# Mutating a nanobody against a PqqD family peptide chaperone

The target was an HPr-rel-A system PqqD family peptide chaperone from Alphaproteobacteria, possibly one domain of a larger protein. Its binding site lay where a strand edge met neighboring helices. All structures and changes in binding described here were computed, and none came from an experiment.

Target sequence: MTQKIRRNDDVFTAPVDGTILLLNAETGSYHGLSPVASRIWELLADPTDETALVSQLLAEFAVTPEQCAREVTDFLAALRARGLIDET

Starting nanobody: QVQLQESGGGLVQAGESLRLSCAASGGTSSIYYMGWFRQAPGKEREFVASISRSGSTYYAMDFVKGRFTISRDNSKNTLYLQMNSLKPEDTAVYYCAAAGLIMSLFEDDAYHYWGQGTQVTVSS

Co-folded model of the target and the binder:
């Protein structure tokens, strides 16, 4: 029953020194993701959920559970507002 | 609660330099990125530069190319922006901003903490 999220296929990416530059071909806008945000973008290649994302990031990065959960929520909201992720 | 206080703004002639400072206080352990944004009258606030806790730097497009340098002193929790060869189009209110680890570097909505701004005016 958990709703899944996945990155939108209409976004071009380019790696730049450990970050990901996103280009929305429809609007021409671009966004530079921090290294940890870039890792989330990679994980969004397959359907997942917020709980799974947080669990994976806590295993990979030195961040408190409270900060990680808050920042993942905010980042996903920003991606959603820009049409960069799909809900299922 | 994190607080950010800018200083160093003012009136200068074109071609001159200014150095902006931003002191961070409060619960700064959650801060990883600190940056500068600016807003000219009647325009949207735009990204200038950002720097990570480890010293990685990110600059806006060509308008700051080679003229602006962002730096950070982690022992003093202070962010700097050295602005050289200033032009009238650099006139704006400059804001200090801070964020955690997971964010889109160029977007103001990715930054959780903001200063009050400092005015920079460059006359021709």
């Amino acid at each position: 029953m958990t709703q899944k999220i996945r990155r939108n296929d209409d976004v071009f990416t380019a790696p730049v020194d450990g970050t990901i530059l996103l280009l929305n071909a429809e609007t021409g806008s671009y966004h530079g993701l921090s290294p940890v945000a870039s890792r989330i973008w990679e994980l969004l290649a397959d359907p997942t959920d917020e709980t799974a994302l947080v669990s994976q990031l806590l295993a990979e990065f030195a961040v408190t559970p409270e900060q990680c959960a808050r920042e993942v929520t905010d980042f996903l909201a920003a991606l959603r507002a820009r049409g960069l992720i799909d809900e299922t | 609660q994190v607080q950010l206080q800018e200083s160093g703004g003012g009136l200068v002639q074109a071609g001159e330099s200014l150095r902006l400072s931003c002191a961070a206080s409060g619960g700064t352990s959650s801060i990883y990125y600190m940056g500068w944004f600016r807003q000219a009258p009647g325009k949207e606030r735009e990204f200038v530069a950002s720097i990570s806790r480890s010293g990685s730097t990110y600059y806006a497009m060509d308008f700051v190319k080679g003229r602006f340098t962002i730096s950070r002193d982690n022992s003093k929790n202070t962010l700097y922006l050295q602005m050289n060869s200033l032009k009238p189009e650099d006139t704006a209110v400059y804001y200090c901003a801070a964020a955690g680890l997971i964010m889109s570097l160029f977007e103001d909505d990715a930054y959780h903490y903001w200063g009050q701004g400092t005015q920079v005016t460059v006359s021709s």

Residues are numbered sequentially along each chain, not by an antibody scheme. The starting nanobody bound mainly through its CDR3 loop, whose backbone paired with target Gly32 and Ser34. Its Ile102 nestled against the helices, while its Glu107 and Asp109 formed salt bridges with target Arg82.

Each design was compared with its parent, the best design up to that point. All mutations were in the nanobody, and in CDR3 unless noted.

## Ser104Ile

Ser104 only grazed target His31, Gly32, Leu33 and Phe75. With isoleucine there, predicted affinity was higher. Ile104 packed against target Phe75, Ala78 and Arg82, although binder Phe106 lost contact with target His31. The larger, nonpolar side chain probably covered a hydrophobic patch that serine had left open. This design became the parent.

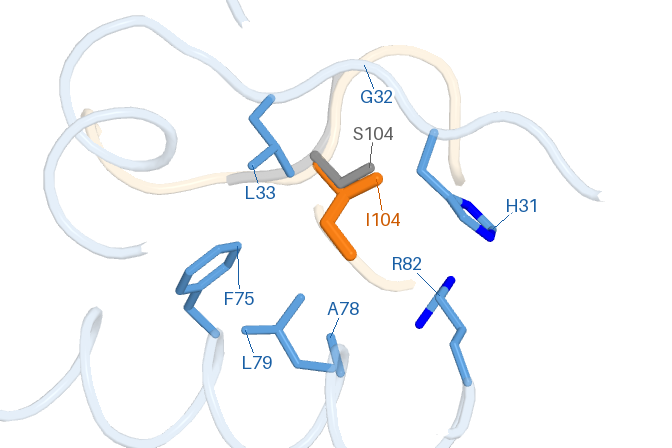
Ser104Ile near target Phe75, Ala78 and Arg82, with the old side chain gray, the new one orange and target residues blue. Each close-up shows one of several predicted models, with close polar atoms joined by dashes; the text counts only contacts that most of the models share.

## Leu105Val and Glu107Thr

Leu105 lay along target Gly32, Leu33 and Ser34, sharing a backbone hydrogen bond with Gly32. Glu107 hydrogen-bonded to target His31 and paired with Arg82. The calculation disfavored the double mutation. Val105 kept the backbone bond but packed only on Ser34, and Thr107 offered just a hydrogen bond to Arg82. Lost packing and lost charge may both have contributed.

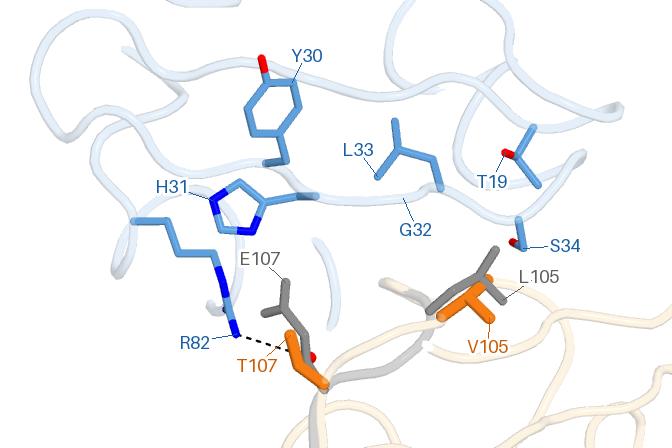
Leu105Val and Glu107Thr with target His31, Gly32, Ser34 and Arg82.

## Ile102Tyr and Leu105Val

Ile102 sat in a pocket formed by target Val36, Ala37, Ile40, Glu71 and Phe75, while Leu105 covered the strand edge. This pair was computed to be very unfavorable, and no reliable bound arrangement emerged. Val105 had still allowed one in the previous design, so tyrosine was plausibly too large for the pocket.

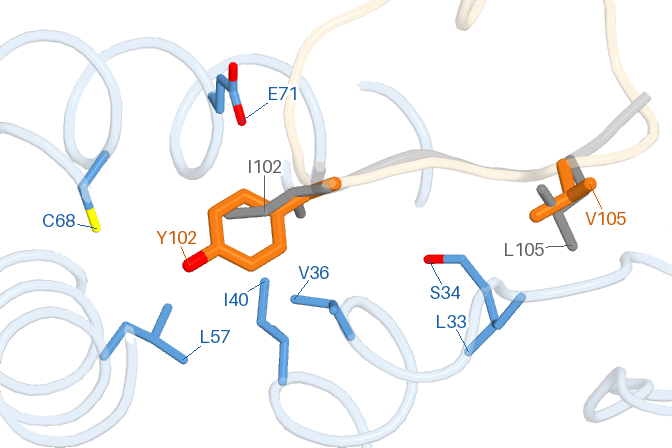
Ile102Tyr and Leu105Val near target Leu33, Val36, Ile40 and Glu71.

## Ser30Leu and Asp108Ala

Ser30, in CDR1, hydrogen-bonded through its backbone to target Gln67, whereas Asp108 had no lasting target contact. Together the mutations were expected to enhance affinity. Leu30 kept the bond and added packing on Gln67, Ala108 stayed clear of the target, and binder Glu107 gained packing on target His31. Extra burial or the removal of a negative charge could have helped, but the effects were not separated. Both mutations were carried forward.

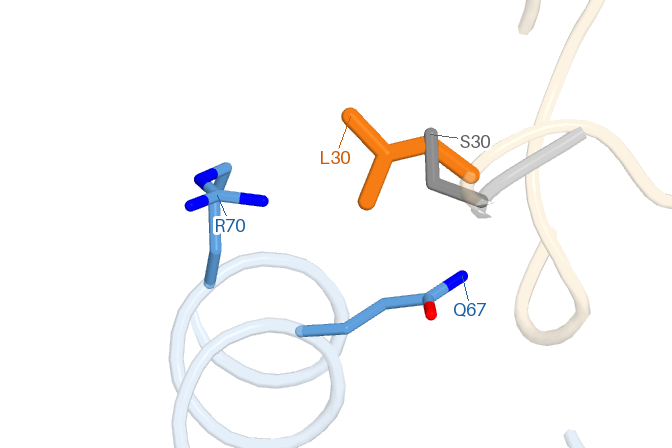
Ser30Leu beside target Gln67 and Arg70.

## Leu105Phe

Leu105 rested on target Gly32, Leu33 and Ser34. Predicted affinity was lower with phenylalanine. The new residue kept the same partners and the backbone bond, while binder Glu107 lost its packing on target His31. These small differences did not clearly explain the result.

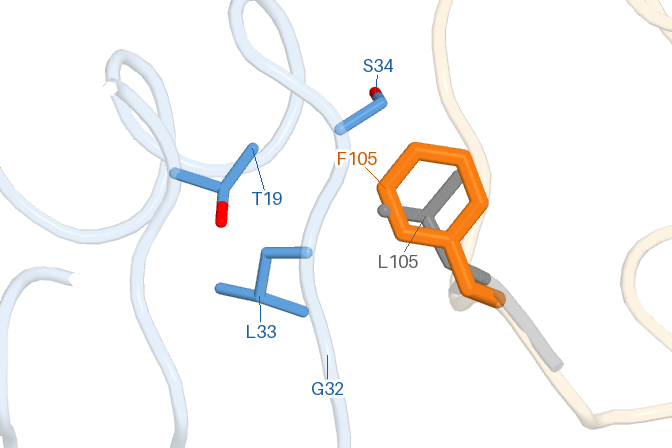
Leu105Phe beside target Gly32, Leu33 and Ser34.

## Asp109Leu

Asp109 formed a salt bridge with target Arg82. Its replacement was expected to reduce affinity. Leu109 found no steady partner, so an attraction between opposite charges was apparently given up with nothing in return.

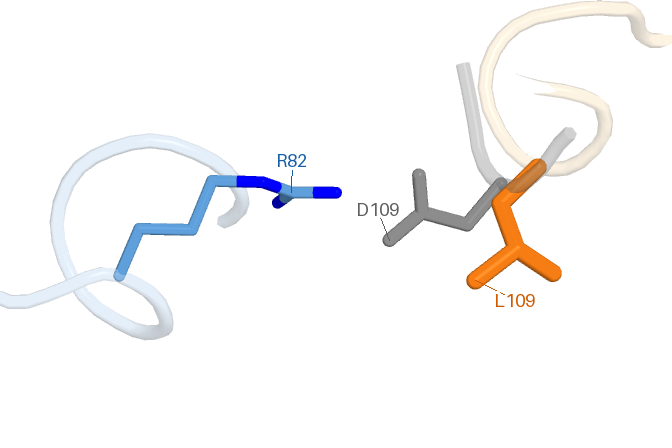
Asp109Leu and target Arg82.

## Ser56Gly and Met103Ile

Ser56, in CDR2, had no persistent target contact, and Met103 hydrogen-bonded through its backbone to target Ser34. Predicted affinity was essentially unchanged. Gly56 remained away from the target and Ile103 preserved the bonds, as one might expect when the main chain does the work. The parent was retained.

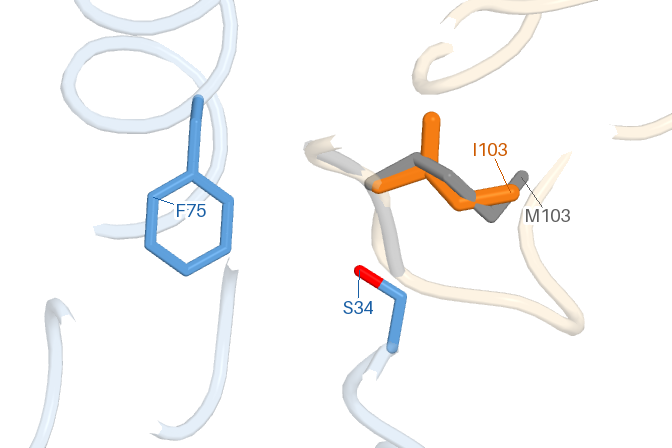
Met103Ile near target Ser34 and Phe75.

## Leu101Arg and Leu105Phe

Leu101 packed on target Val36 and Val63, with backbone bonds to Ser34 and Glu71, and Leu105 lay on the strand edge. The combination was computed to be unfavorable. Arg101 lost Val63 and gained no salt bridge, while Phe105 stopped packing on Gly32, though the backbone bonds survived. In this arrangement, both side chains seemed to fit less closely.

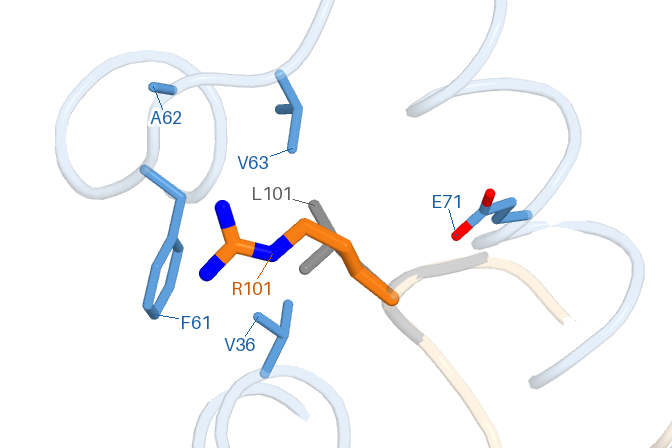
Leu101Arg near target Val36, Val63 and Glu71.

## Leu105Ser and Glu107Gln

Leu105 supplied nonpolar packing along the strand, and Glu107 engaged target His31 and Arg82. Predicted affinity was much lower after these mutations. Ser105 retained only its backbone bond, and Gln107 had no stable contact. Binder Ile102 and Ile104 gained contacts, but Phe106 left target Gly32 and His112 lost its hydrogen bond to target Asp74. Removing both hydrophobic cover and a charge pair probably outweighed the gains.

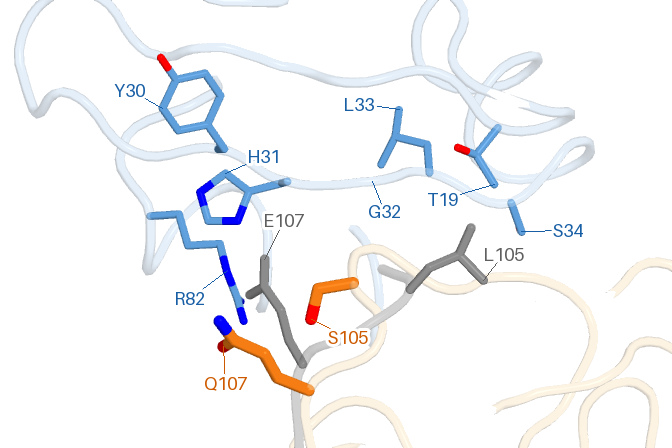
Leu105Ser and Glu107Gln with target His31, Gly32, Leu33, Ser34 and Arg82.

## Gly100Leu and Phe106Asp

Gly100 just brushed target Gln67 and Glu71, and Phe106 packed against target Gly32. The calculation strongly disfavored this design and could not place it with confidence. Exchanging an aromatic ring for a carboxylate beside the strand may have been costly, but the leucine's share was unknown.

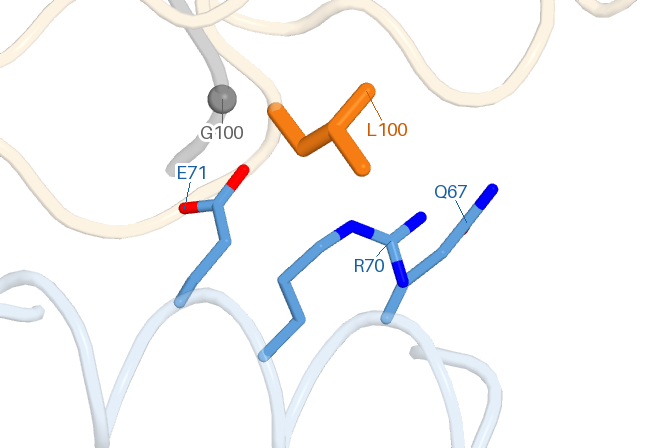
Gly100Leu near target Gln67, Arg70 and Glu71.

## Gly100Asn and Ile102Leu

Gly100 made little contact, whereas Ile102 filled the pocket between the target's helices. These mutations were expected to reduce affinity sharply. No dependable complex was obtained. Leucine matches isoleucine in size but branches differently, so the pocket may have been selective for shape, although Asn100 could also have been responsible.

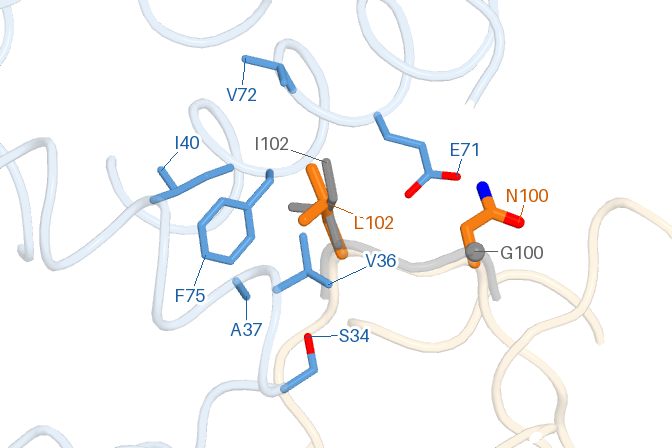
Ile102Leu and Gly100Asn near target Val36, Ile40, Glu71 and Phe75.

## Ile102Trp and Leu105Thr

Ile102 occupied the pocket by target Ile40, and Leu105 packed from target Gly32 to Ser34. The pair was computed to be highly unfavorable, again leaving the binding mode uncertain. Tryptophan may have overfilled the pocket, and threonine would offer the strand less nonpolar surface.

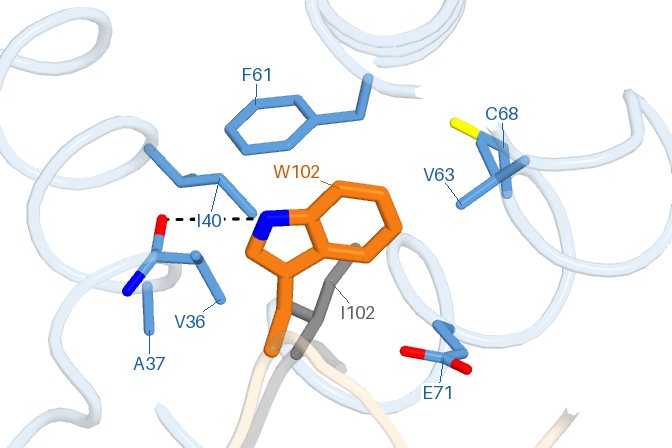
Ile102Trp among target Val36, Ala37, Ile40 and Glu71.

## Ile104Glu and Glu107His

In this parent, Ile104 touched target His31, Phe75 and Arg82, and Glu107 bridged His31 and Arg82. Predicted affinity fell steeply. Glu104 made a salt bridge to Arg82 and a hydrogen bond to the Gly32 backbone but left Phe75. His107 only packed on His31, and binder Leu30 and Leu105 lost packing. The relocated salt bridge apparently could not make up for putting a charge on a hydrophobic patch and losing the other contacts.

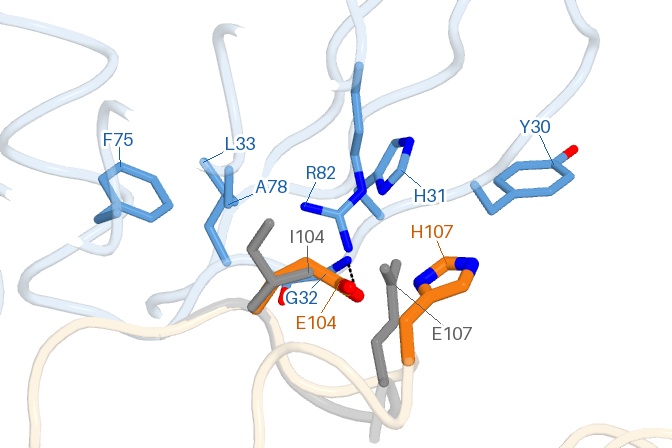
Ile104Glu and Glu107His with target His31, Gly32, Phe75 and Arg82.

## Met103Ile

Met103 held target Ser34 through backbone hydrogen bonds. On its own, the mutation was computed to be about neutral. Ile103 made the same bonds, again suggesting that these side chains were interchangeable here, and the parent stayed as it was.

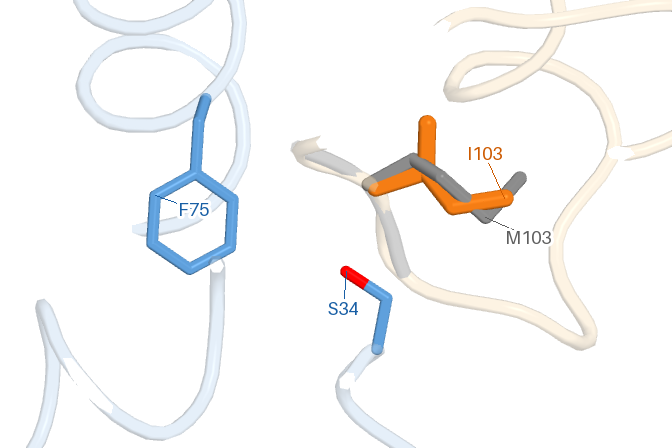
Met103Ile alone, near target Ser34 and Phe75.

## Gly100Tyr and Met103Ile

Gly100 hardly reached target Gln67 and Glu71, and Met103 bonded to target Ser34. This pair was favored by the calculation. Tyr100 packed on Glu71 and Ile103 kept the backbone bonds, although binder Leu30, Leu101 and Leu105 each shed some packing. Because Met103Ile alone had been neutral, the gain probably came from the tyrosine ring covering the glutamate's side chain. Both mutations entered the parent.

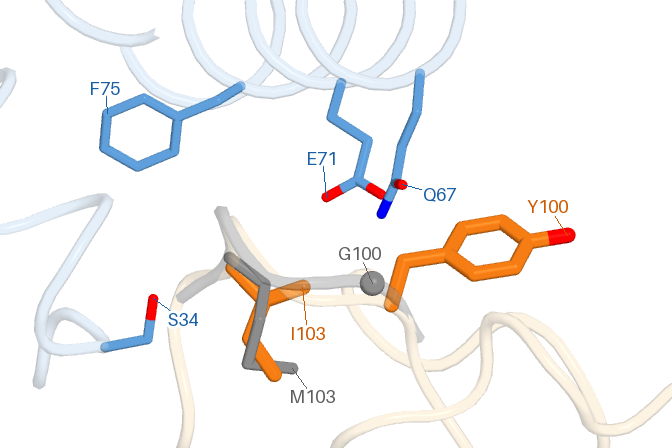
Met103Ile and Gly100Tyr with target Ser34, Gln67, Glu71 and Phe75.

## Glu107Trp

Glu107 hydrogen-bonded to target His31 and formed a salt bridge with Arg82. Tryptophan was expected to reduce affinity greatly. It packed on target Ala78 and Arg82, and binder Ile104 picked up target Leu33, but both polar interactions disappeared. This single mutation suggested that the carboxylate was worth more here than added surface.

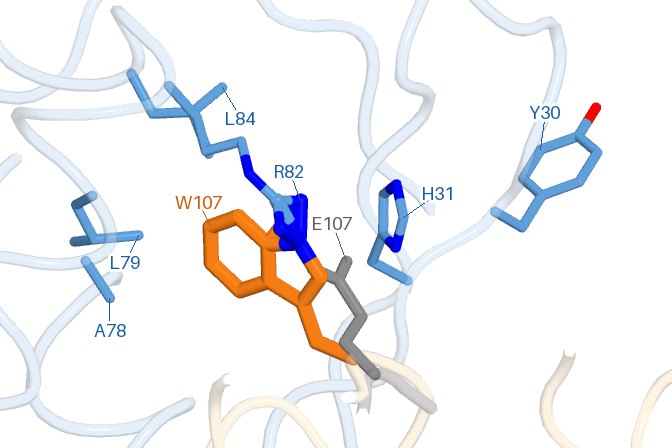
Glu107Trp near target His31, Ala78 and Arg82.

## Ile104Tyr and Leu105Phe

Ile104 packed on target His31, Phe75 and Arg82, and Leu105 on target Leu33 and Ser34. The calculation heavily disfavored the two aromatic replacements. Yet the old contacts remained, with Tyr104 adding target Leu33 and Phe105 adding target Pro35. The contacts did not explain the loss, though crowding or a buried hydroxyl was possible.

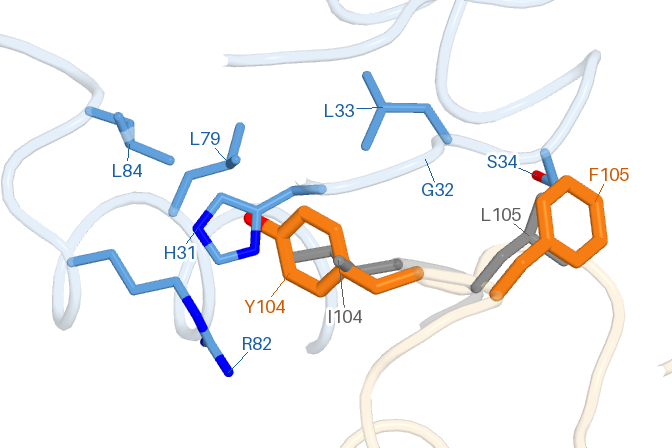
Ile104Tyr and Leu105Phe near target His31, Leu33, Ser34 and Arg82.

## Leu101Arg and Leu105Phe with Tyr100 and Ile103 present

Leu101 now packed only on target Val36, with backbone bonds to Ser34 and Glu71. Leu105 bonded to target Gly32 and packed on Leu33 and Ser34. On this parent, the pair gave higher predicted affinity. Arg101 packed on Glu71 and formed a salt bridge with target Asp74. Phe105 left the strand edge for a pocket lined by target His31, Leu33, Phe75, Ala78, Leu79, Arg82 and Leu84.

The loop had slipped by one residue. Ile103 took over the pocket from Ile102, Ile104 bonded to target Ser34, and Phe106 paired with target Gly32. This shift probably explained why a previously disfavored pair now helped, and Tyr100 or Ile103 may have made it possible. Both mutations were kept.

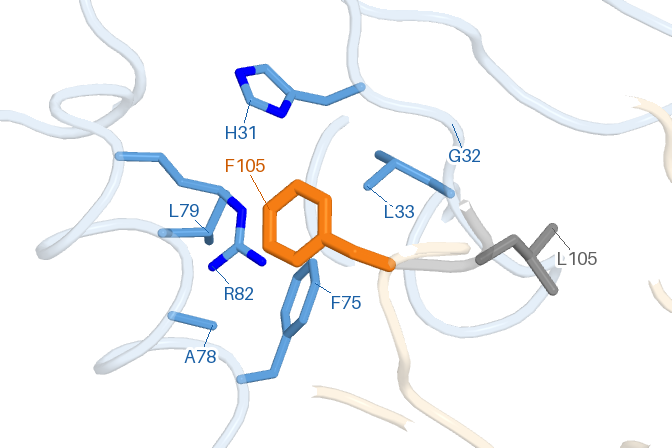
Leu105Phe among target His31, Leu33, Phe75, Ala78, Leu79 and Arg82.

## The resulting nanobody

That design was the best overall, with a confidently modelled interface and a predicted affinity far above the starting nanobody's. It carried Ser30Leu, Gly100Tyr, Leu101Arg, Met103Ile, Ser104Ile, Leu105Phe and Asp108Ala. Outside CDR3, its Tyr33 touched target Ser34, its Tyr58 touched target Thr19 and Pro35, and its framework Lys65 paired with target Asp17.

Final sequence: QVQLQESGGGLVQAGESLRLSCAASGGTSLIYYMGWFRQAPGKEREFVASISRSGSTYYAMDFVKGRFTISRDNSKNTLYLQMNSLKPEDTAVYYCAAAYRIIIFFEADAYHYWGQGTQVTVSS

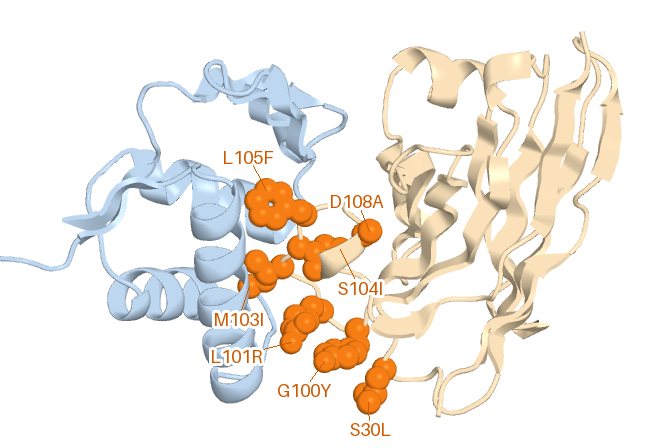
The final complex, with the target pale blue, the nanobody pale orange and side chains that differ from the start as orange spheres.

## What this target wants from a binder

The predictions favored a loop that paired its backbone with target Gly32 and Ser34 and filled two hydrophobic pockets. The pocket by target Val36, Ile40 and Phe75 suited isoleucine, supplied first by binder position 102 and finally by 103. The one by target Leu33, Phe75 and Leu79 accepted phenylalanine from position 105 once the loop had shifted. Favored designs also kept a large nonpolar residue over the strand edge, finally Phe106.

Around this core, the calculations favored acidic residues at binder positions 107 and 109 facing target Arg82 and tyrosine at 100. In the shifted loop, they also favored arginine at 101 facing target Asp74.

Designs that removed those acids, replaced the pocket isoleucine, or put small or charged residues on the hydrophobic surfaces were disfavored, though many carried a second mutation. Because the loop could slide, these predicted preferences applied to places on the target more reliably than to binder position numbers.